User: What chemical problem does this site on ThiS, a sulfur carrier protein from Staphylococcus, pose for an antibody?

Expert: It mixes many acidic side chains with a few basic ones, hydrophobic patches and exposed backbone. A binder has to complement all of these and repay the cost of stripping water from the polar groups.

User: Here are the sequences.

Target: MVNTKEVSLMNLNINGDAFEIDRLMTIAELIECLEIEGKRIAIELNGQVIKRSLWPTYTLSDNDQIEILEFVGGG

Starting antibody: VH: QVQLQETGGGLVQPGASMKLSCKASGFRISIYPIYWVRQRPGQGLEWVAWINSSRDGTDYNDKVKGRATITRDTSSNTAYLQMSSLTSEDTAVYYCARYYKSKAYWGQGTTVTVSS VL: DIVLTQTPLTLPVSPGQRATISCRASQSLLFEGDNYLQWYQQKPGQPPKLLVYWATKLASGVPARFSGSGSGTDFTLTIHPVEPEDFATYFCQQDYTFRITFGGGTKLEIK

This is the structural model for those sequences.
């Protein structure tokens, strides 16, 4: 397998903080990578709430603006 | 390795203010809610304050509401608890915590003593 | 706020016996298949140590003599057999809401 220096970094803004990602990711993969409990959060991407059913297939793009919001009251 | 370290405790006079720090390492404080919990001598644990991962969400125990402020500084990866008008009822060990799947990552605690 | 009521307040037992500690929540702690109820052990001068999370799951490194059970509003921590190092105070804790709360504690004492 050739995993070369040709892999582009992807820059995300998550809750106002800068993150660099070294591979293509879906929203679901980002949540797992960051070790966030997915049952009690909402995701807003570029000003739009993204339904939970879409998270496994929604691919992140460079410079995406992401807000991760925890639910009050357990859901 | 997820770690939290509380500082800023000590002996204070009644009516004074305090500011406690919770330095995080192994994770970015910007993406997790942070909790402050305290334990008075010989007593159980008591939640004090919470700050959401979002910039706008905070909440406080009624016993401290109006005199407590929880904040965070993402550049230093540190959360803060500031309290004013301290009384002997505020004497406690103060912990900060982060949760993942209901498992808390606790700091070692910092002791605040409000002398009469 | 969710109130957690522990019974008993003090539980005298002898080593080798079974200890059973109860925690009742003022509302259900069940959300999407998981009960948001934890059990902690605390010894004097030490921070709390997690024993059980999500009502029944043993935390890493916790001996199998500890077990949690229950669902909804009624939860139990069982220690069997009680060992000398288990004499301590035990708390239940809920994180169903961000306004987390703790039970009042049960002191397990040598009989």
């Amino acid at each position: 397998m050739v995993n070369t220096k040709e892999v582009s970094l992807m820059n995300l803004n998550i809750n106002g903080d800068a993150f660099e990602i070294d591979r293509l990711m879906t929203i679901a993969e980002l949540i797992e990578c960051l070790e966030i409990e997915g049952k009690r959060i909402a995701i807003e991407l570029n000003g739009q709430v993204i339904k939970r059913s879409l998270w496994p297939t929604y691919t992140l793009s460079d410079n995406d603006q992401i807000e991760i919001l925890e639910f009050v009251g357990g859901g | 390795q997820v770690q939290l370290q509380e500082t800023g405790g000590g002996l204070v006079q009644p009516g004074a203010s305090m500011k406690l720090s919770c330095k995080a390492s192994g994770f970015r404080i910007s993406i997790y809610p942070i909790y402050w919990v305290r334990q008075r001598p010989g007593q159980g644990l008591e939640w004090v304050a919470w700050i959401n991962s979002s910039r706008d969400g905070t909440d406080y125990n009624d016993k401290v509401k109006g005199r407590a402020t929880i904040t965070r500084d993402t550049s230093s990866n540190t959360a803060y608890l500031q309290m004013s008008s301290l009384t002997s009822e505020d004497t406690a060990v103060y912990y900060c915590a982060r949760y993942y799947k209901s498992k808390a990552y606790w700091g070692q605690g910092t002791t605040v003593t409000v002398s009469s | 706020d969710i109130v957690l009521t522990q019974t008993p307040l003090t539980l005298p037992v002898s080593p080798g016996q079974r200890a059973t500690i109860s925690c009742r929540a003022s509302q259900s702690l069940l959300f999407e298949g998981d009960n948001y109820l934890q059990w902690y052990q605390q010894k004097p001068g030490q921070p709390p140590k997690l024993l059980v999370y999500w009502a029944t799951k043993l935390a890493s490194g916790v001996p199998a003599r500890f077990s949690g059970s229950g669902s909804g509003t009624d939860f139990t921590l069982t220690i069997h057999p009680v060992e000398p190092e288990d004499f301590a105070t035990y708390f239940c804790q809920q994180d169903y809401t961000f306004r987390i709360t703790f039970g009042g504690g049960t002191k397990l004492e040598i009989k």

How should I read the effect of each replacement?

Expert: All structures and interface effects here are computed, not measured. Each variant is compared with the baseline, the best design so far. Numbering is sequential along each chain; antibody residues carry VH or VL, and the others belong to the target.

User: What happens with VH R28P, VH S53R and VL T97D together?

Expert: Computed binding goes down sharply. In the baseline, VH Arg28 forms a salt bridge with Asp17, VH Ser53 hydrogen-bonds to the Ile68 backbone, and VL Thr97 rests on Gly73. The variant cannot be placed reliably, so its contacts are unknown and no single replacement can be blamed.

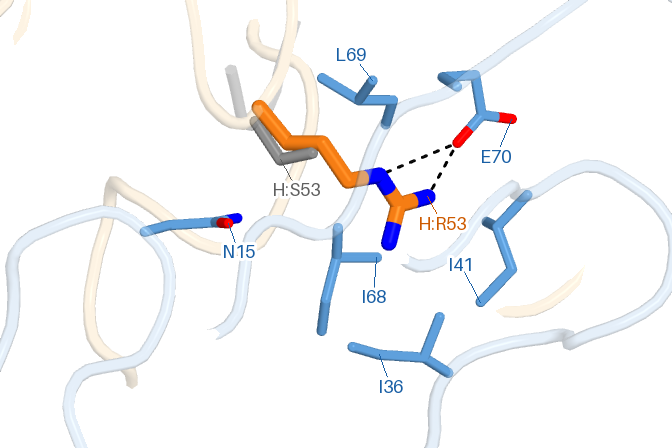
VH S53R near Asn15, Ile68 and Glu70, with the old side chain gray, the new one orange and target residues blue. Here and below, any dashes link polar atoms that lie close in one sampled model; some don't hold up in repeat predictions, and the text doesn't count them.

User: What about VH P33I alone?

Expert: It is predicted to bind more weakly. VH Pro33 lies against Glu70, while the isoleucine variant has no dependable arrangement. Proline restricts the backbone, so it may hold this loop in shape.

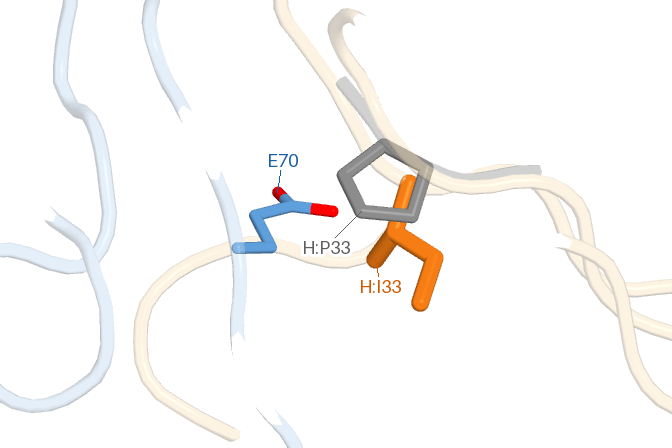
VH P33I beside Glu70.

User: And VL E32D?

Expert: Computed binding is essentially unchanged, so the baseline stays. Either residue touches Lys39 and hydrogen-bonds to it through the antibody's backbone, which may explain why a shorter acid is tolerated.

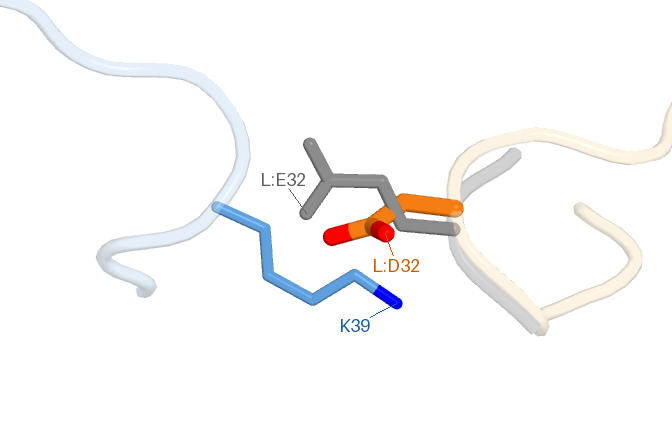
VL E32D beside Lys39.

User: What do VH R28M, I31L and K101Y do together?

Expert: The modelled interaction gets much weaker. Methionine cannot keep VH Arg28's salt bridge, and leucine reshapes the side chain that sits against Ile14, Phe19 and Leu34; VH Lys101 only grazes Glu37. With no trustworthy structure for the variant, the cause stays open.

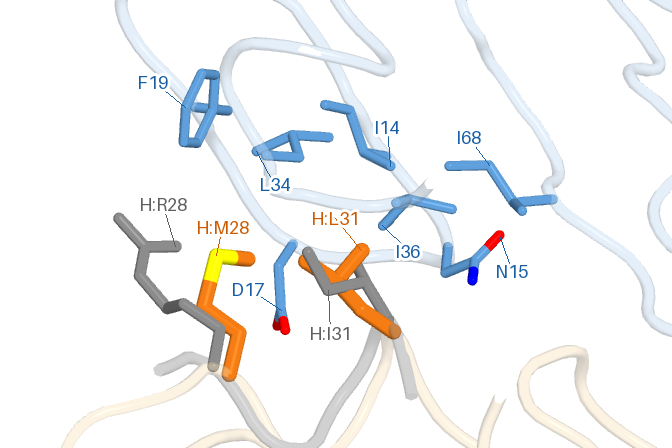
VH I31L and R28M near Ile14, Asp17, Phe19 and Leu34.

User: How does VH N52S fare?

Expert: Computed binding goes up, and this becomes the baseline. VH Asn52 hydrogen-bonds to the Glu70 backbone, whereas serine hardly reaches that residue. However, VH Ser53 gains hydrogen bonds to Asn15 and Glu70, and VH Ile31 meets Ile68. The smaller side chain plausibly lets its neighbors settle against the target.

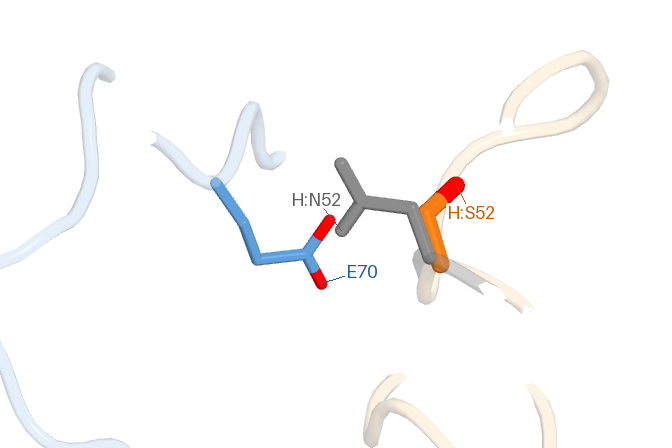
VH N52S beside Glu70.

User: What does VH P33I do on this baseline?

Expert: The replacement is computed to be strongly unfavorable. Again, proline's contact with Glu70 gives way to a complex that cannot be modelled with confidence. Seeing this in both backgrounds supports a structural role for proline.

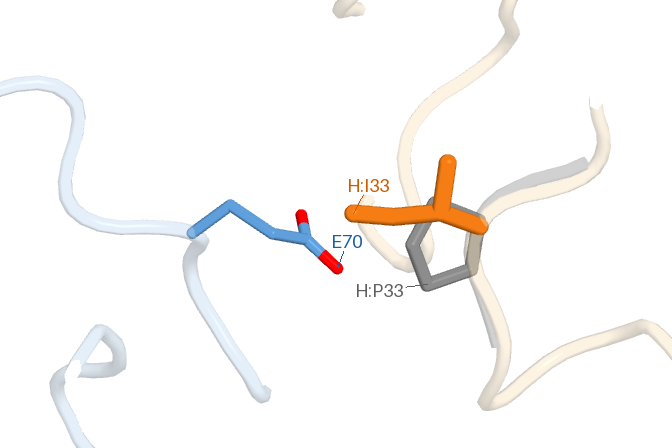
VH P33I next to Glu70.

User: What about VL F31D?

Expert: The modelled interaction gets weaker. VL Phe31 lies against Lys39, Arg40 and Gly73, with a backbone hydrogen bond to Lys39. Aspartate only brushes Gly73 and Gly74 and forms no salt bridge. These basic side chains have long hydrocarbon stems, which a ring seems to cover better than a short acid.

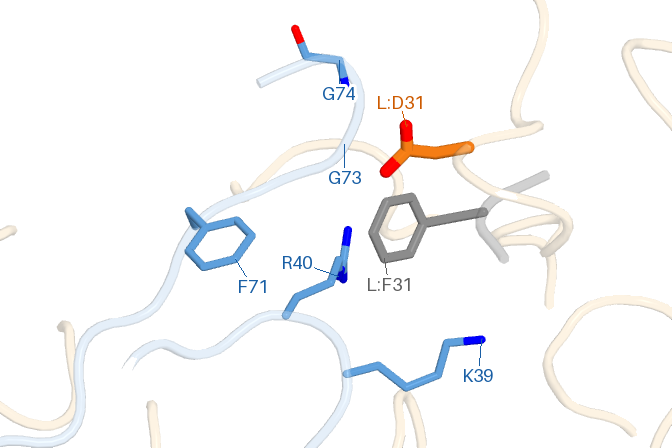
VL F31D near Lys39, Arg40, Gly73 and Gly74.

User: And VH R28P, S53N and S54N together?

Expert: This variant is predicted to bind far more weakly. It alters VH Arg28, Asp17's partner, along with VH Ser53, bonded to Asn15 and Glu70, and the lightly touching VH Ser54. Its placement is too uncertain to show which change matters.

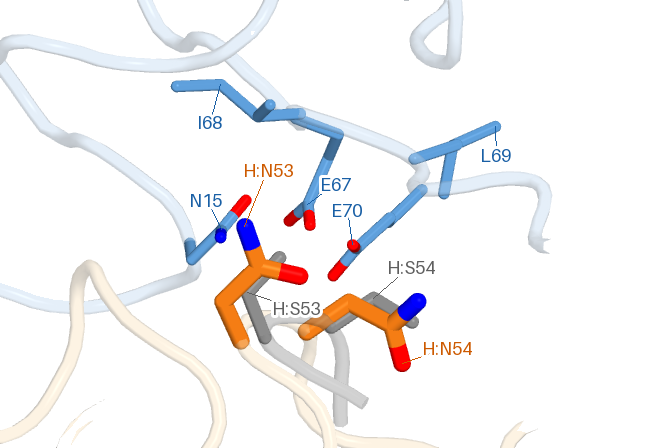
VH S53N and S54N near Asn15, Ile68 and Glu70.

User: What comes of VH Y99F, VH Y100G and VL N35S?

Expert: The variant is predicted to bind more tightly, and all three carry forward. VH Tyr100 rests on Glu35 and Ile36, while glycine scarcely touches Glu35; the other two positions make no steady contact before or after. VH Arg98 gains a salt bridge with Glu35, although VH Arg28 loses contact with Ala18 and Phe19. Removing the ring may open access to Glu35, but the replacements' effects cannot be separated.

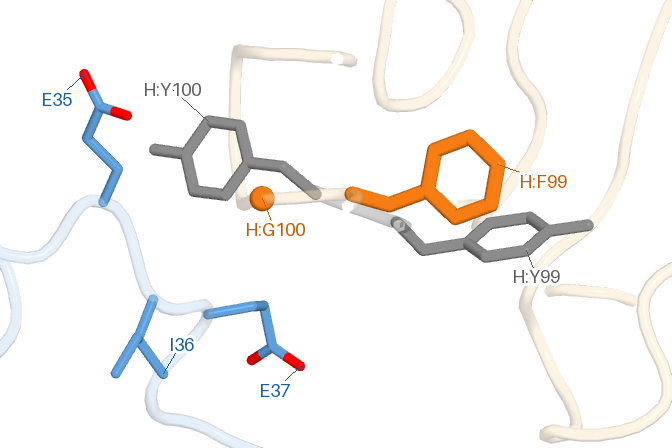
VH Y100G and Y99F near Glu35, Ile36 and Glu37.

User: What about VH S30K, VH Y32F and VL F31L?

Expert: Computed binding drops steeply. Lysine loses VH Ser30's hydrogen bond to Asp17 without forming a salt bridge. Phenylalanine lacks VH Tyr32's hydroxyl and loses the bond to the Leu34 backbone. Leucine keeps only Arg40 among VL Phe31's partners. Any of these losses could contribute.

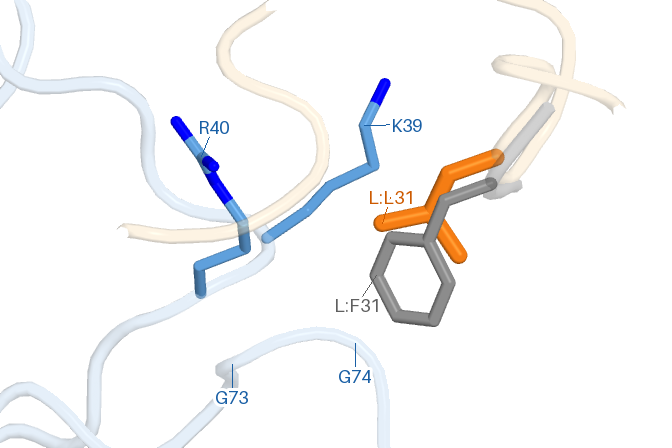
VL F31L near Lys39, Arg40, Gly73 and Gly74.

User: And VH G57E?

Expert: The modelled interaction gets stronger, making this the baseline. Neither residue steadily touches the target, though VH Tyr32 gains contact with Leu34. An indirect effect on loop shape is possible, but the contacts do not really explain the gain.

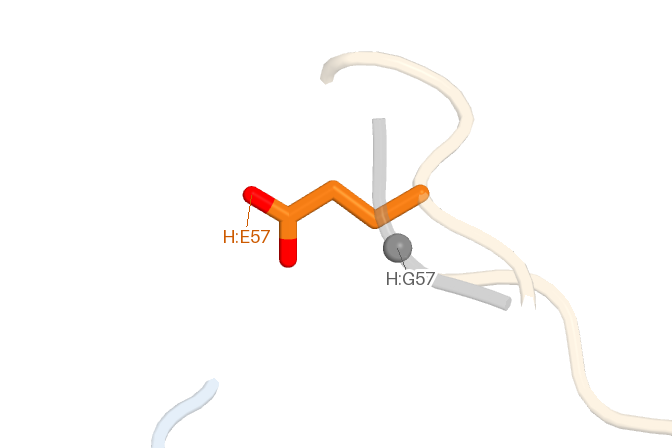
VH G57E, with no target residue close enough to draw.

User: What does VH S53N do by itself?

Expert: It is computed to be unfavorable. Asparagine keeps serine's hydrogen bond to the Ile68 backbone but loses those to Glu70, and VH Arg55 slips off Leu69. A small hydroxyl appears to fit against this strand better than a longer amide.

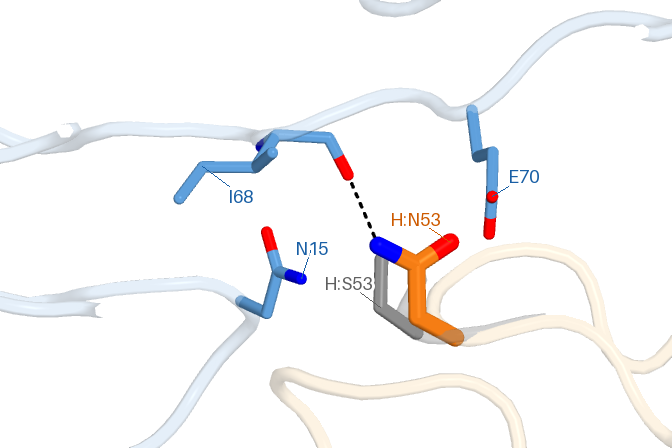
VH S53N near Asn15, Ile68 and Glu70.

User: And VH S54R?

Expert: Computed binding stays about level, and the baseline stands. Arginine keeps serine's contact with Asn15, reaches Leu69 and forms a salt bridge with Glu67. That acid already pairs with VH Arg55, so another charge may add little.

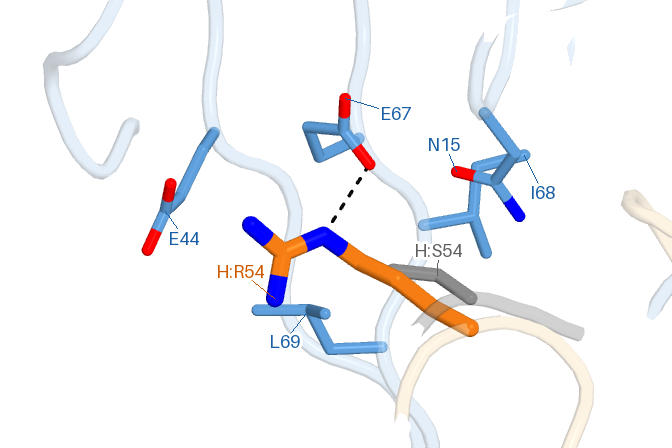
VH S54R near Asn15, Glu67 and Leu69.

User: How do VH S30A, VH S54P and VL Y36W fare?

Expert: Together they are predicted to bind more weakly. Alanine loses VH Ser30's hydrogen bond to Asp17, and tryptophan loses VL Tyr36's to Glu37 while adding contact with Lys39. Proline reaches Leu69, but neighboring VH Ser53 trades its bonds to Ile68 and Glu70 for one to Asn15. The extra packing apparently fails to repay the polar losses.

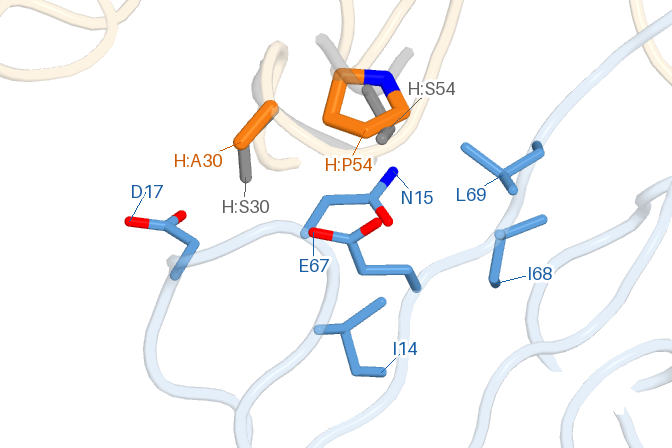
VH S54P and S30A near Asn15, Asp17 and Leu69.

User: What about VH F99Y, VH G100Y and VL S35N, restoring the starting residues?

Expert: The modelled interaction gets much weaker. VH Tyr100 presses on Glu35, which glycine hardly touches, and Glu35 loses its backbone hydrogen bond with VH Lys101 and its salt bridge with VH Lys103. The other two positions still lack steady contacts. This fits the idea that the ring obstructs better partners, though it does not isolate that replacement.

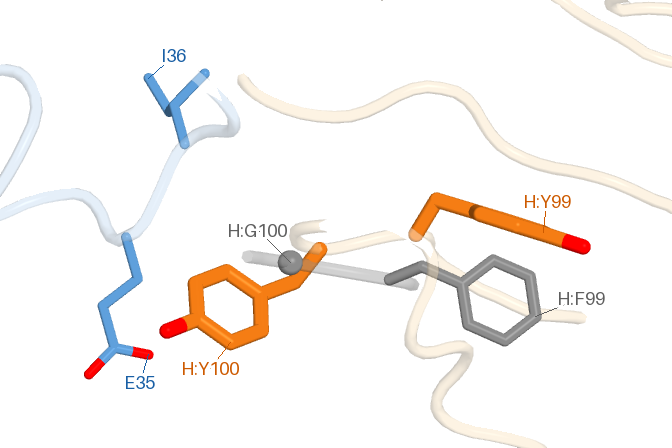
VH G100Y and F99Y near Glu35 and Ile36.

User: And VH S54G?

Expert: The effect is computed to be roughly neutral, so serine stays. Its contact with Asn15 fades to a light touch. Since glycine and arginine are both tolerated, this side chain probably contributes little.

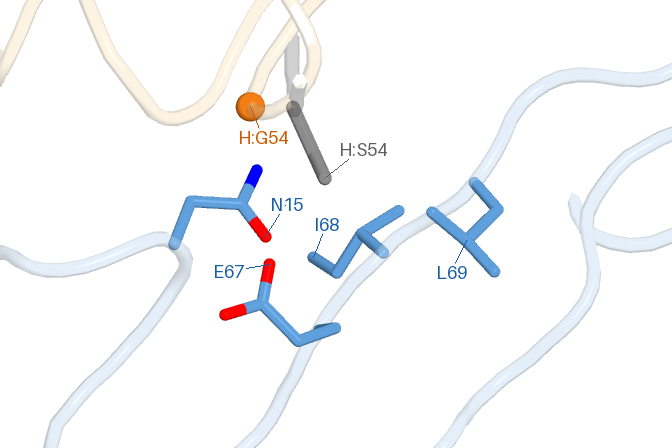
VH S54G near Asn15 and Ile68.

User: What happens with VH R55K, VH Y105G and VL Y36D?

Expert: Computed binding goes down. Lysine loses VH Arg55's salt bridges with Glu44 and Glu67, perhaps because it lacks arginine's broad charged group. Glycine removes VH Tyr105's hydrogen bond to Glu35. Aspartate forms a salt bridge with Arg40 but gives up VL Tyr36's bond to Glu37. The individual costs are unknown.

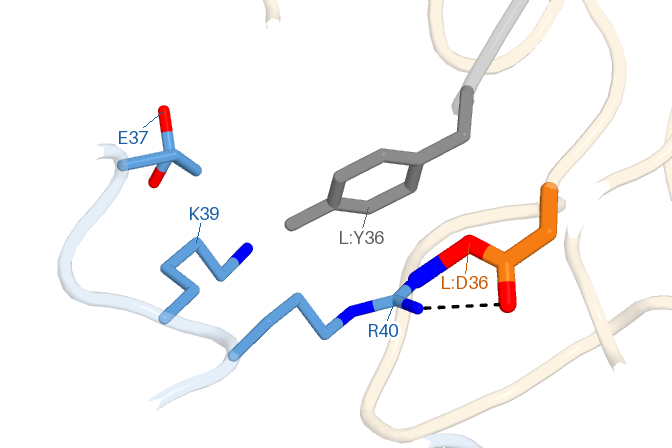
VL Y36D near Glu37, Lys39 and Arg40.

User: Which design is best overall?

Expert: The one carrying VH N52S, G57E, Y99F and Y100G with VL N35S. It is predicted to bind far more tightly than the start, with a confidently modelled interface.

Final antibody: VH: QVQLQETGGGLVQPGASMKLSCKASGFRISIYPIYWVRQRPGQGLEWVAWISSSRDETDYNDKVKGRATITRDTSSNTAYLQMSSLTSEDTAVYYCARFGKSKAYWGQGTTVTVSS VL: DIVLTQTPLTLPVSPGQRATISCRASQSLLFEGDSYLQWYQQKPGQPPKLLVYWATKLASGVPARFSGSGSGTDFTLTIHPVEPEDFATYFCQQDYTFRITFGGGTKLEIK

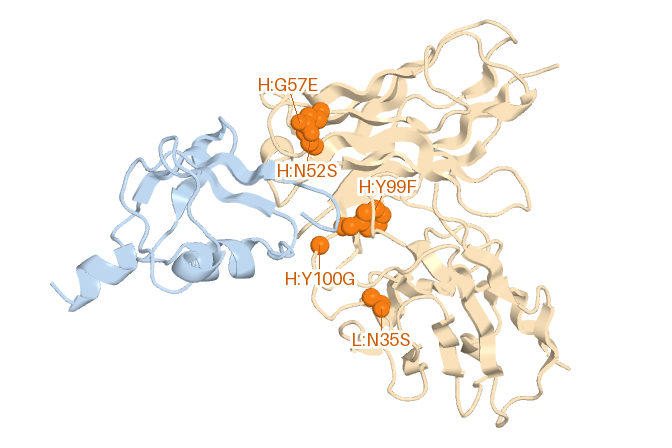
The final complex, with the target pale blue, the antibody pale orange and side chains that differ from the start as orange spheres.

User: So what does this target want from a binder?

Expert: The predictions favor well-placed charges: VH Arg28 at Asp17, VH Arg55 at Glu44 and Glu67, VH Arg98 and Lys103 at Glu35, and VL Asp34 and Asp95 at Lys39 and Arg40. Hydroxyls on VH Ser30, Tyr32, Ser53 and Tyr105 and VL Tyr36 supply hydrogen bonds. VH Ile31 covers the hydrophobic patch around Phe19, VL Phe31 covers Lys39 and Arg40, and VL Phe98 meets Glu70 through Val72. Many of these roles rest on contacts or combined replacements alone.

They also favor proline at VH 33, serine at VH 52, glutamate at VH 57 and, within its group of replacements, glycine at VH 100. VH 54 and VL 32 allow some latitude. Avoid enlarging VH Ser53, crowding Glu35, or trading an aromatic ring or an established hydrogen bond for a charge merely because an opposite charge lies nearby.